# Side-chain changes in a nanobody modelled against ribosomal protein bL21

The starting design is a 119-residue nanobody set against the strands of large ribosomal subunit protein bL21, from an unclassified Candidatus Omnitrophota bacterium. Every structure and outcome here comes from computation, and none from an assay.

Target sequence: MFAIIQTGGKQYKVKPGDELQIERISHGKSKSLKLDRVLLYSKDGEFQTGSPFLKGAYCEAEVLSQVQGPKVISFKYIRRKKSATKIGHRQKYLKVKIKTIHTS

Starting design: EVQLLESGGGEVQPGGSLRLSCAASGFTDGDTIDSWYRQAPGKQREWVSVIESDGRTNYAESVKGRFTISRDNAKNTLYLQMSSLRAEDTAVYYCAKWVLDGQPAEQYWGQGTLVTVKP

The predicted pose of the binder on its target:
């Protein structure tokens, strides 16, 4: 049994118990996430796909930690000033554990 | 560069048969989901059939018993054998491949091949 979900513009194959790293999304103070953009679901002779998302389907996940990716340097071009600005940033991620996958 | 290329579409009479092919190039071996979708004029794209990396297959209810998905890993080619074709099977058929070897997963689409079932 597994599902494919979409979050942060990326897709992930998930099953209960999986740990994965996703781009940070807002979760307030909760350690629980509801990931409701489910593209498809496969279990024991049952296969469902969405158009593009399965209605009523969602994945429950637990936030384990927040981690920071490597520093990425970007150049910002300001057209009116004809200058380039060096901008450094680090992409932030959540490490999550998949708990359950619900279909309608 | 990766590419999916469908072929085998055409016109057929009701009750007829066609075999669609989807040649894959530029993909590495790994955990994948290979599938067929179709889009009839004026309708949303709908799933038709899937074959998973372990060989398990599944079909939309509307095509069960009439369509057979298969894959030749040596030729990197996905097939859809269609039989007992009906007017409602008229659509552009697309192959799609999910590459699941890593995170994030990646999905690729072919350009489609037209199947027309004449009344």

Numbering is sequential along each chain. The binder's CDR3 lies along target residues K10 to K13 and reaches I4 and L39. Its CDR1 meets target F2 and K13, its CDR2 covers target F2, S42, G45 and F47, and its framework W47 rests on target F47 and T49.

## D31->F, L100->D and P104->D

The first candidate removes the salt bridge from CDR1's D31 to target K13. It also puts acids at CDR3's L100, which touches target I4 and K13, and P104, which touches target K10 and Y12. In this model, the changes appear to leave the binder far worse at binding than the start. No reliable pose emerges, but lost nonpolar contact may outweigh any attraction to the lysines.

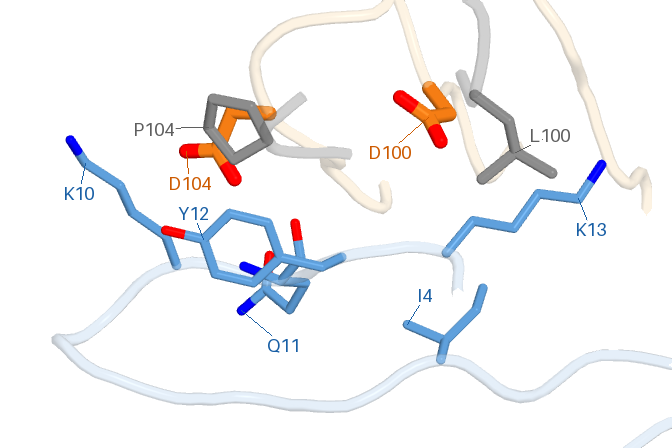
P104->D and L100->D are overlaid on the earlier pose near target I4 and K10 to K13, with old side chains gray, new ones orange and target residues blue. Here and below, any dashes link polar atoms that lie close in one sampled model; the text follows the consensus of the predictions, so the two can differ.

## I33->L, N58->Y and A105->G

CDR1's I33 touches target F2, CDR2's N58 meets target G45 and F47, and CDR3's A105 pairs its backbone with target Q11. Modelled in complex, this candidate is seemingly a weaker binder than the start. Its placement is uncertain, though glycine may loosen the backbone pairing.

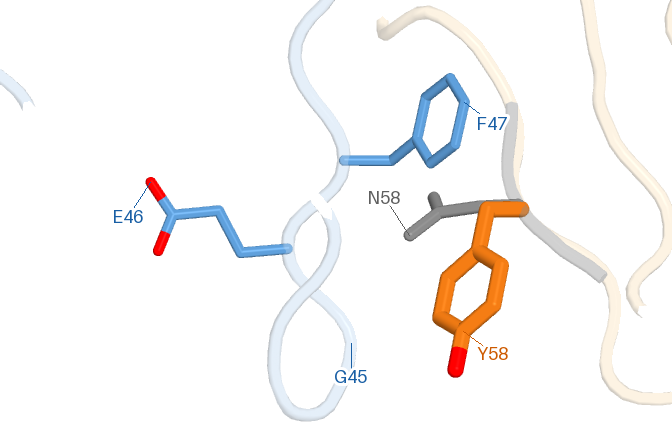
N58->Y is overlaid on the earlier pose beside target G45, E46 and F47.

## E52->Y, Q103->D and A105->T

CDR2's E52 touches target F2 and hydrogen-bonds to S42, while CDR3's Q103 and A105 line target Q11 to K13. Against the best design so far, the computed outcome is strongly negative for binding. The new contacts are unresolved, leaving the cause open.

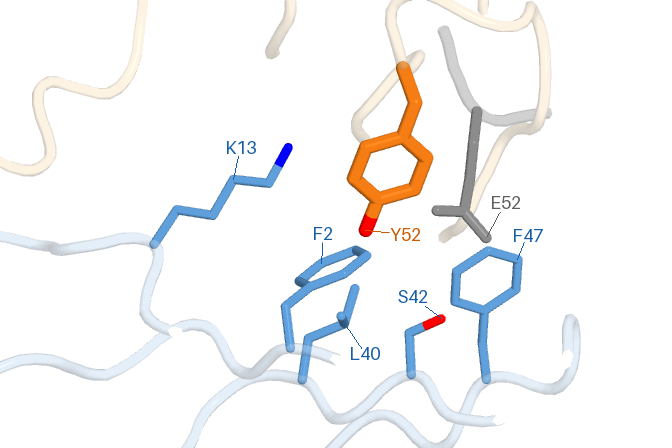
E52->Y appears with target F2, L40, S42 and F47.

## V50->W, W98->T and A105->L

CDR2's V50, against target F47, and A105, against target Q11, both grow. CDR3's W98, which spans target I4, Q11 and L39, shrinks. The binder bearing these changes is predicted to fall far short of the starting design. With no dependable pose, crowding and lost aromatic surface are only possible explanations.

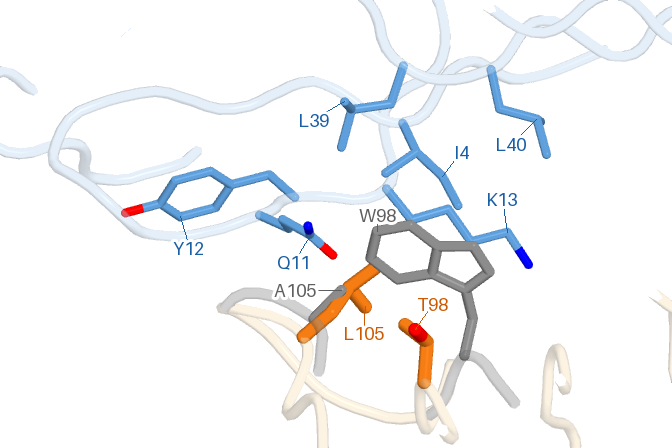
A105->L and W98->T appear with target I4, Q11 and L39.

## E52->D, Q103->H and Q107->Y

E52 reaches target F2 and S42, Q103 meets target Y12 and K13, and CDR3's Q107 has no lasting contact. Their modelled replacement appears to impair binding severely. The complex is too uncertain to show why.

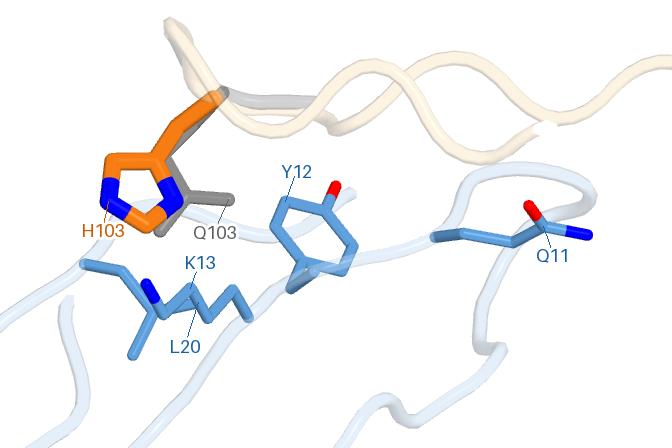
Q103->H is shown near target Y12, K13 and L20.

## D31->P, P104->R and A105->F

This candidate alters D31, the charged partner of target K13, along with P104 and A105, which cover target K10 to Y12. In the model, it appears far worse at binding. Its pose is unsettled, but phenylalanine may be too bulky where the backbones meet.

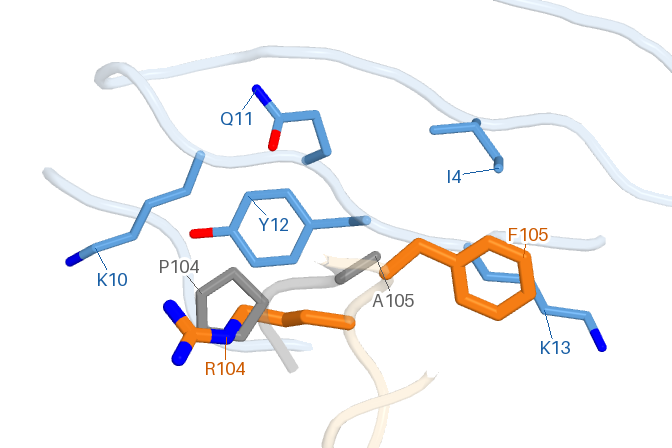
A105->F and P104->R appear beside target K10 to K13.

## I33->V, W98->L and L100->Q

I33 rests on target F2, while W98 and L100 share target I4. With all three changed, the modelled candidate is seemingly a much weaker binder. No contacts can be trusted, although smaller or more polar side chains plausibly cover this hydrophobic surface less well.

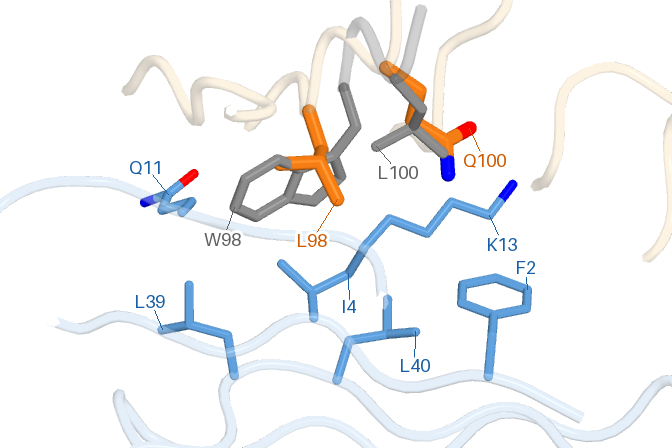
W98->L and L100->Q appear with target I4, Q11, K13 and L39.

## V50->I, E52->Y and L100->Y

Larger residues replace V50 at target F47, E52 at target F2 and S42, and L100 at target I4 and K13. The computed outcome is strongly negative for binding. No clear arrangement emerges; the added bulk in CDR2 may be hard to accommodate.

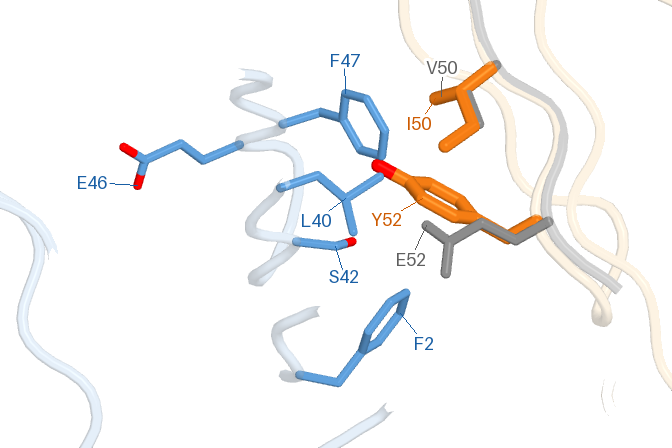
E52->Y and V50->I are overlaid on the earlier pose near target F2, S42 and F47.

## E52->N, L100->Q and P104->L

E52 loses its charge beside target S42, L100 turns polar beside target I4, and P104 gives up its ring beside target Y12. This candidate is predicted to underperform the best design so far. Its geometry is doubtful, but glutamine may suit target I4 poorly.

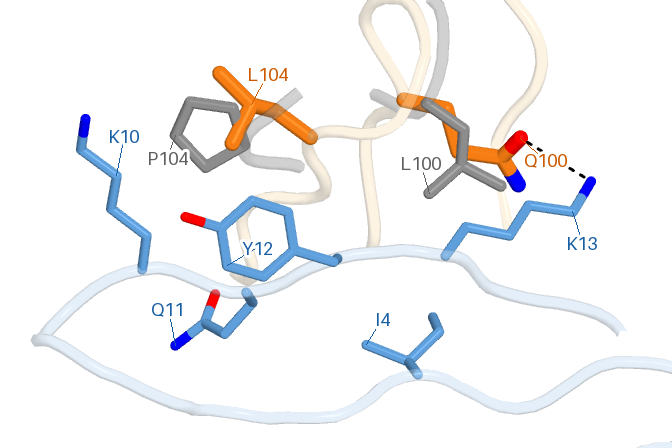
P104->L and L100->Q appear with target I4 and K10 to K13.

## W98->L, L100->K and P104->V

These CDR3 positions together contact target I4, K10 to K13, and L39. The modelled changes appear to impair binding greatly. The binder cannot be placed reliably, though repulsion between its new lysine and target K13 could compound the loss of tryptophan.

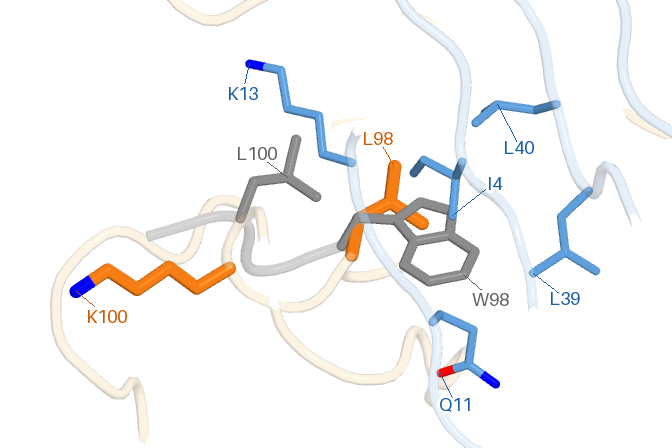
W98->L and L100->K are overlaid on the earlier pose near target I4, K13 and L39.

## N58->F, W98->Y and A105->W

N58 hydrogen-bonds to the backbone of target G45, and W98 and A105 flank target Q11. In this model, their aromatic replacements leave the binder far worse at binding. The pose is undetermined, but phenylalanine's inability to form that side-chain bond may contribute.

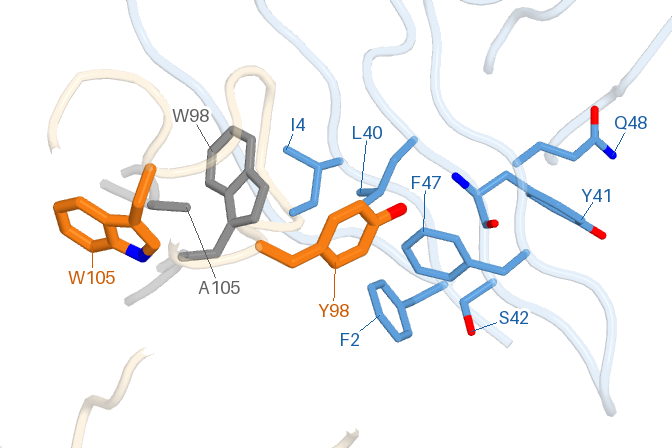
W98->Y and A105->W are overlaid on the earlier pose, with target F2, I4, L40 and F47.

## N58->R, Q103->L and A105->S

N58, Q103 and A105 hydrogen-bond to the target backbone at G45, K13 and Q11, respectively. Modelled with all three replaced, the binder is seemingly much weaker. There are no dependable contacts to explain the loss.

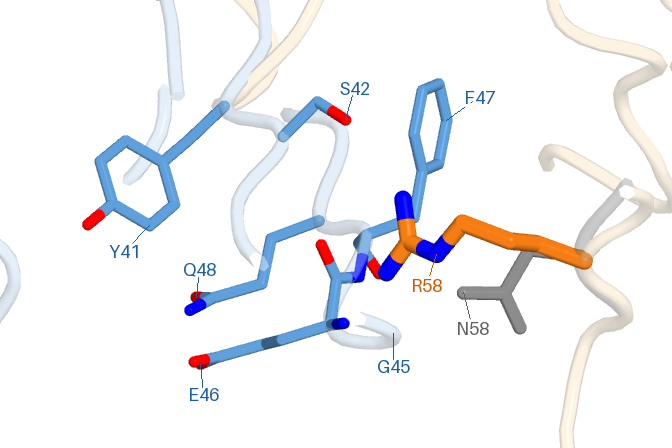
N58->R is overlaid on the earlier pose near target S42, G45 and F47.

## D31->Y, W98->N and P104->W

Aromatics replace D31 at target K13 and P104 at target K10 and Y12, while W98 becomes small and polar. The computed outcome is heavily negative for binding. Uncovering target I4 and L39 is a possible cause, with no firm pose to support it.

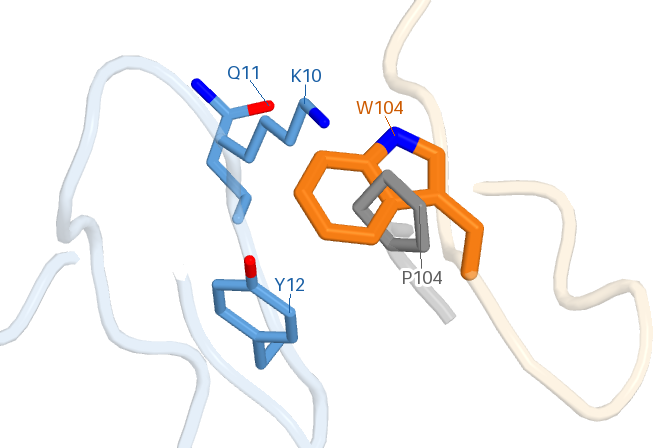
P104->W is overlaid on the earlier pose beside target K10, Q11 and Y12.

## I33->V, W98->P and A105->I

I33 contacts target F2, and both W98 and A105 contact target Q11. The binder bearing these changes is predicted to underperform the start by a wide margin. Its position is unclear, but proline, lacking both an aromatic ring and a backbone NH, may disrupt CDR3.

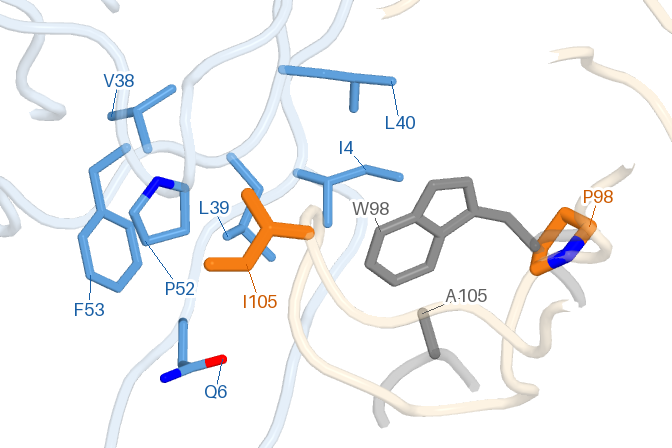
A105->I and W98->P are overlaid on the earlier pose, with target I4, L39 and L40.

## D31->Y, V50->A and Q103->I

D31 and Q103 both make polar contacts with target K13, and V50 leans on target F47. Modelling their replacement suggests sharply impaired binding. The interface is unresolved, although alanine may cover target F47 too thinly.

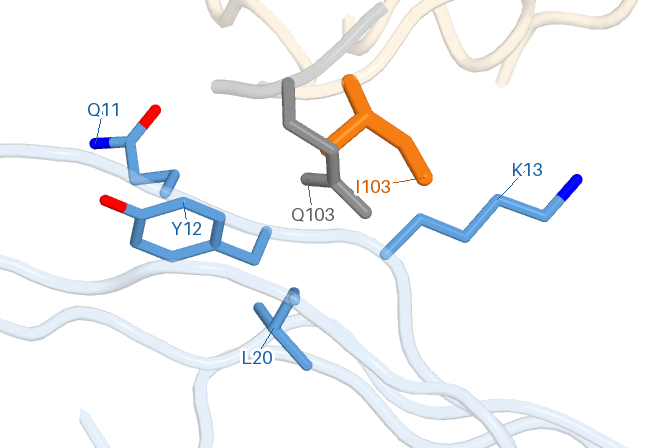
Q103->I is shown near target Y12, K13 and L20.

## W98->E, L100->Q and A105->F

W98 and L100, both against target I4, become polar, and A105 grows beside target Q11. In this model, the candidate appears far worse at binding. No convincing pose results; burying an acid against hydrophobic residues would probably be costly.

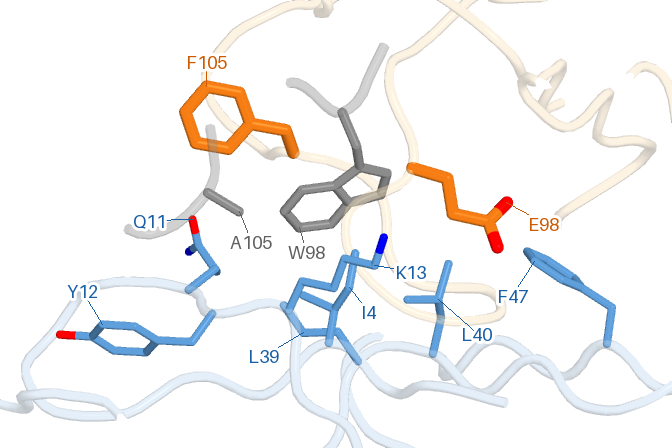
A105->F and W98->E are overlaid on the earlier pose near target I4, Q11 and L39.

## E52->D, L100->F and P104->R

E52 shortens beside target F2 and S42, L100 becomes aromatic against target I4 and K13, and P104 becomes basic against target K10 and Y12. Modelled in complex, this candidate is seemingly a far stronger binder, and all three changes are carried forward.

D52 now touches target F47, and F100 keeps leucine's partners, perhaps covering them more fully. R104 retains proline's contacts and adds a hydrogen bond to the backbone of target Q11, which may offset the like charge of target K10 nearby. Elsewhere, I33 reaches target L40, R56 reaches target G45, and N58 bonds to the backbone of target F47. Binder W47 loses target F47, and Q103 loses target Y12.

No single change can take the credit. E52->D and P104->R each appear earlier in candidates predicted to be much weaker, so the accompanying changes evidently matter.

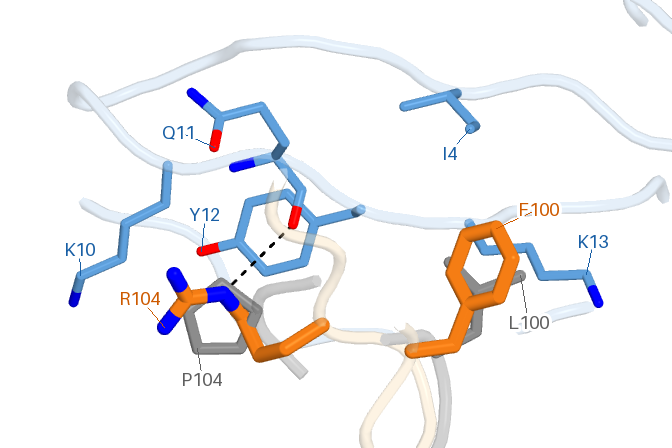
P104->R and L100->F appear with target I4 and K10 to K13.

## D54->G, R56->N and Q103->Y

In CDR2 of the best design so far, D54 has no persistent contact and R56 touches target G45. Q103 hydrogen-bonds to the backbones of target K13 and E19. Against that design, the computed outcome is positive for binding, and these changes are also kept.

Y103 preserves those bonds and lies against target D18, E19 and L20, while G54 and N56 leave the contacts at their positions unchanged. The ring's reach onto another strand is the likeliest explanation, although it is not tested alone.

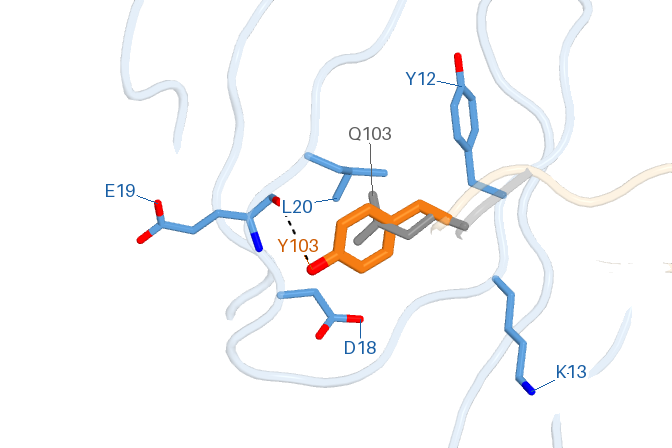
Q103->Y appears with target K13, D18, E19 and L20.

## N58->Q, Y103->S and A105->G

N58 touches target F47 and bonds to its backbone, Y103 covers target D18 to L20, and A105 fits against target Q11 and Y12. The binder bearing these changes is predicted to fall far below the best design so far, and they are dropped.

Q58 keeps asparagine's contacts, but S103 and G105 retain only their backbone pairing with target K13 and Q11. I33 loses target L40 and F47, and R104 loses its bond to target Q11. Gains from D31 to target K13, N56 to target F47 and W98 to target Q11 do not compensate. Backbone pairing probably needs the support of side-chain packing.

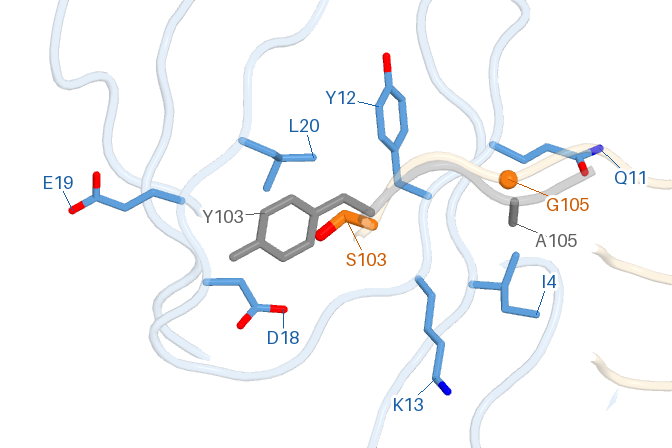
Y103->S and A105->G appear with target Q11 to K13 and D18 to L20.

## The design bearing E52->D, D54->G, R56->N, L100->F, Q103->Y and P104->R

The best design overall has a confidently modelled interface and is predicted to bind far better than the start.

Final design: EVQLLESGGGEVQPGGSLRLSCAASGFTDGDTIDSWYRQAPGKQREWVSVIDSGGNTNYAESVKGRFTISRDNAKNTLYLQMSSLRAEDTAVYYCAKWVFDGYRAEQYWGQGTLVTVKP

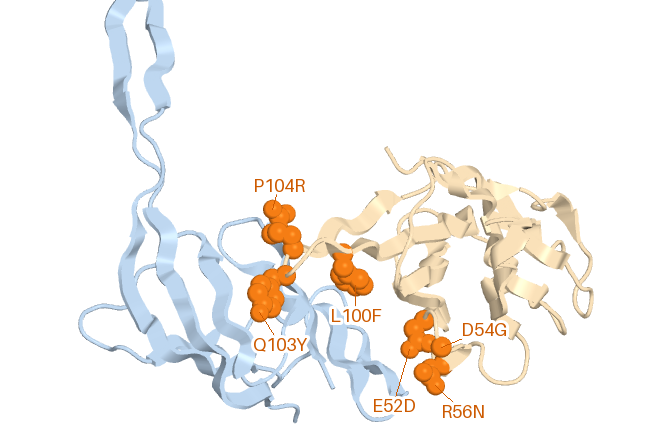
The whole final complex shows the target in pale blue, the binder in pale orange and the changed side chains as orange spheres.

The predictions favor a CDR3 whose backbone pairs with target K13 and Q11 through positions 103 and 105, with broad side chains around it. W98 and F100 cover target I4 and its neighbours, Y103 extends to target D18 through L20, and R104 lies over target K10 and Y12 while bonding to the backbone between them. Alanine appears to suit position 105, offering contact without bulk.

A second patch centres on target F47. Here the predictions favor compact binder residues: aliphatic I33 and V50, short D52, and an amide at 58 that bonds to the target backbone. Binder W47 and N56 border the patch at target T49 and G45. The D31 salt bridge, absent from the final interface, seems dispensable.

The predictions disfavor candidates that replace W98 or A105, put a charged or polar residue at 100, or trim Y103 to serine. Because every change is tested alongside others, these preferences are firmer for the combinations than for any one residue.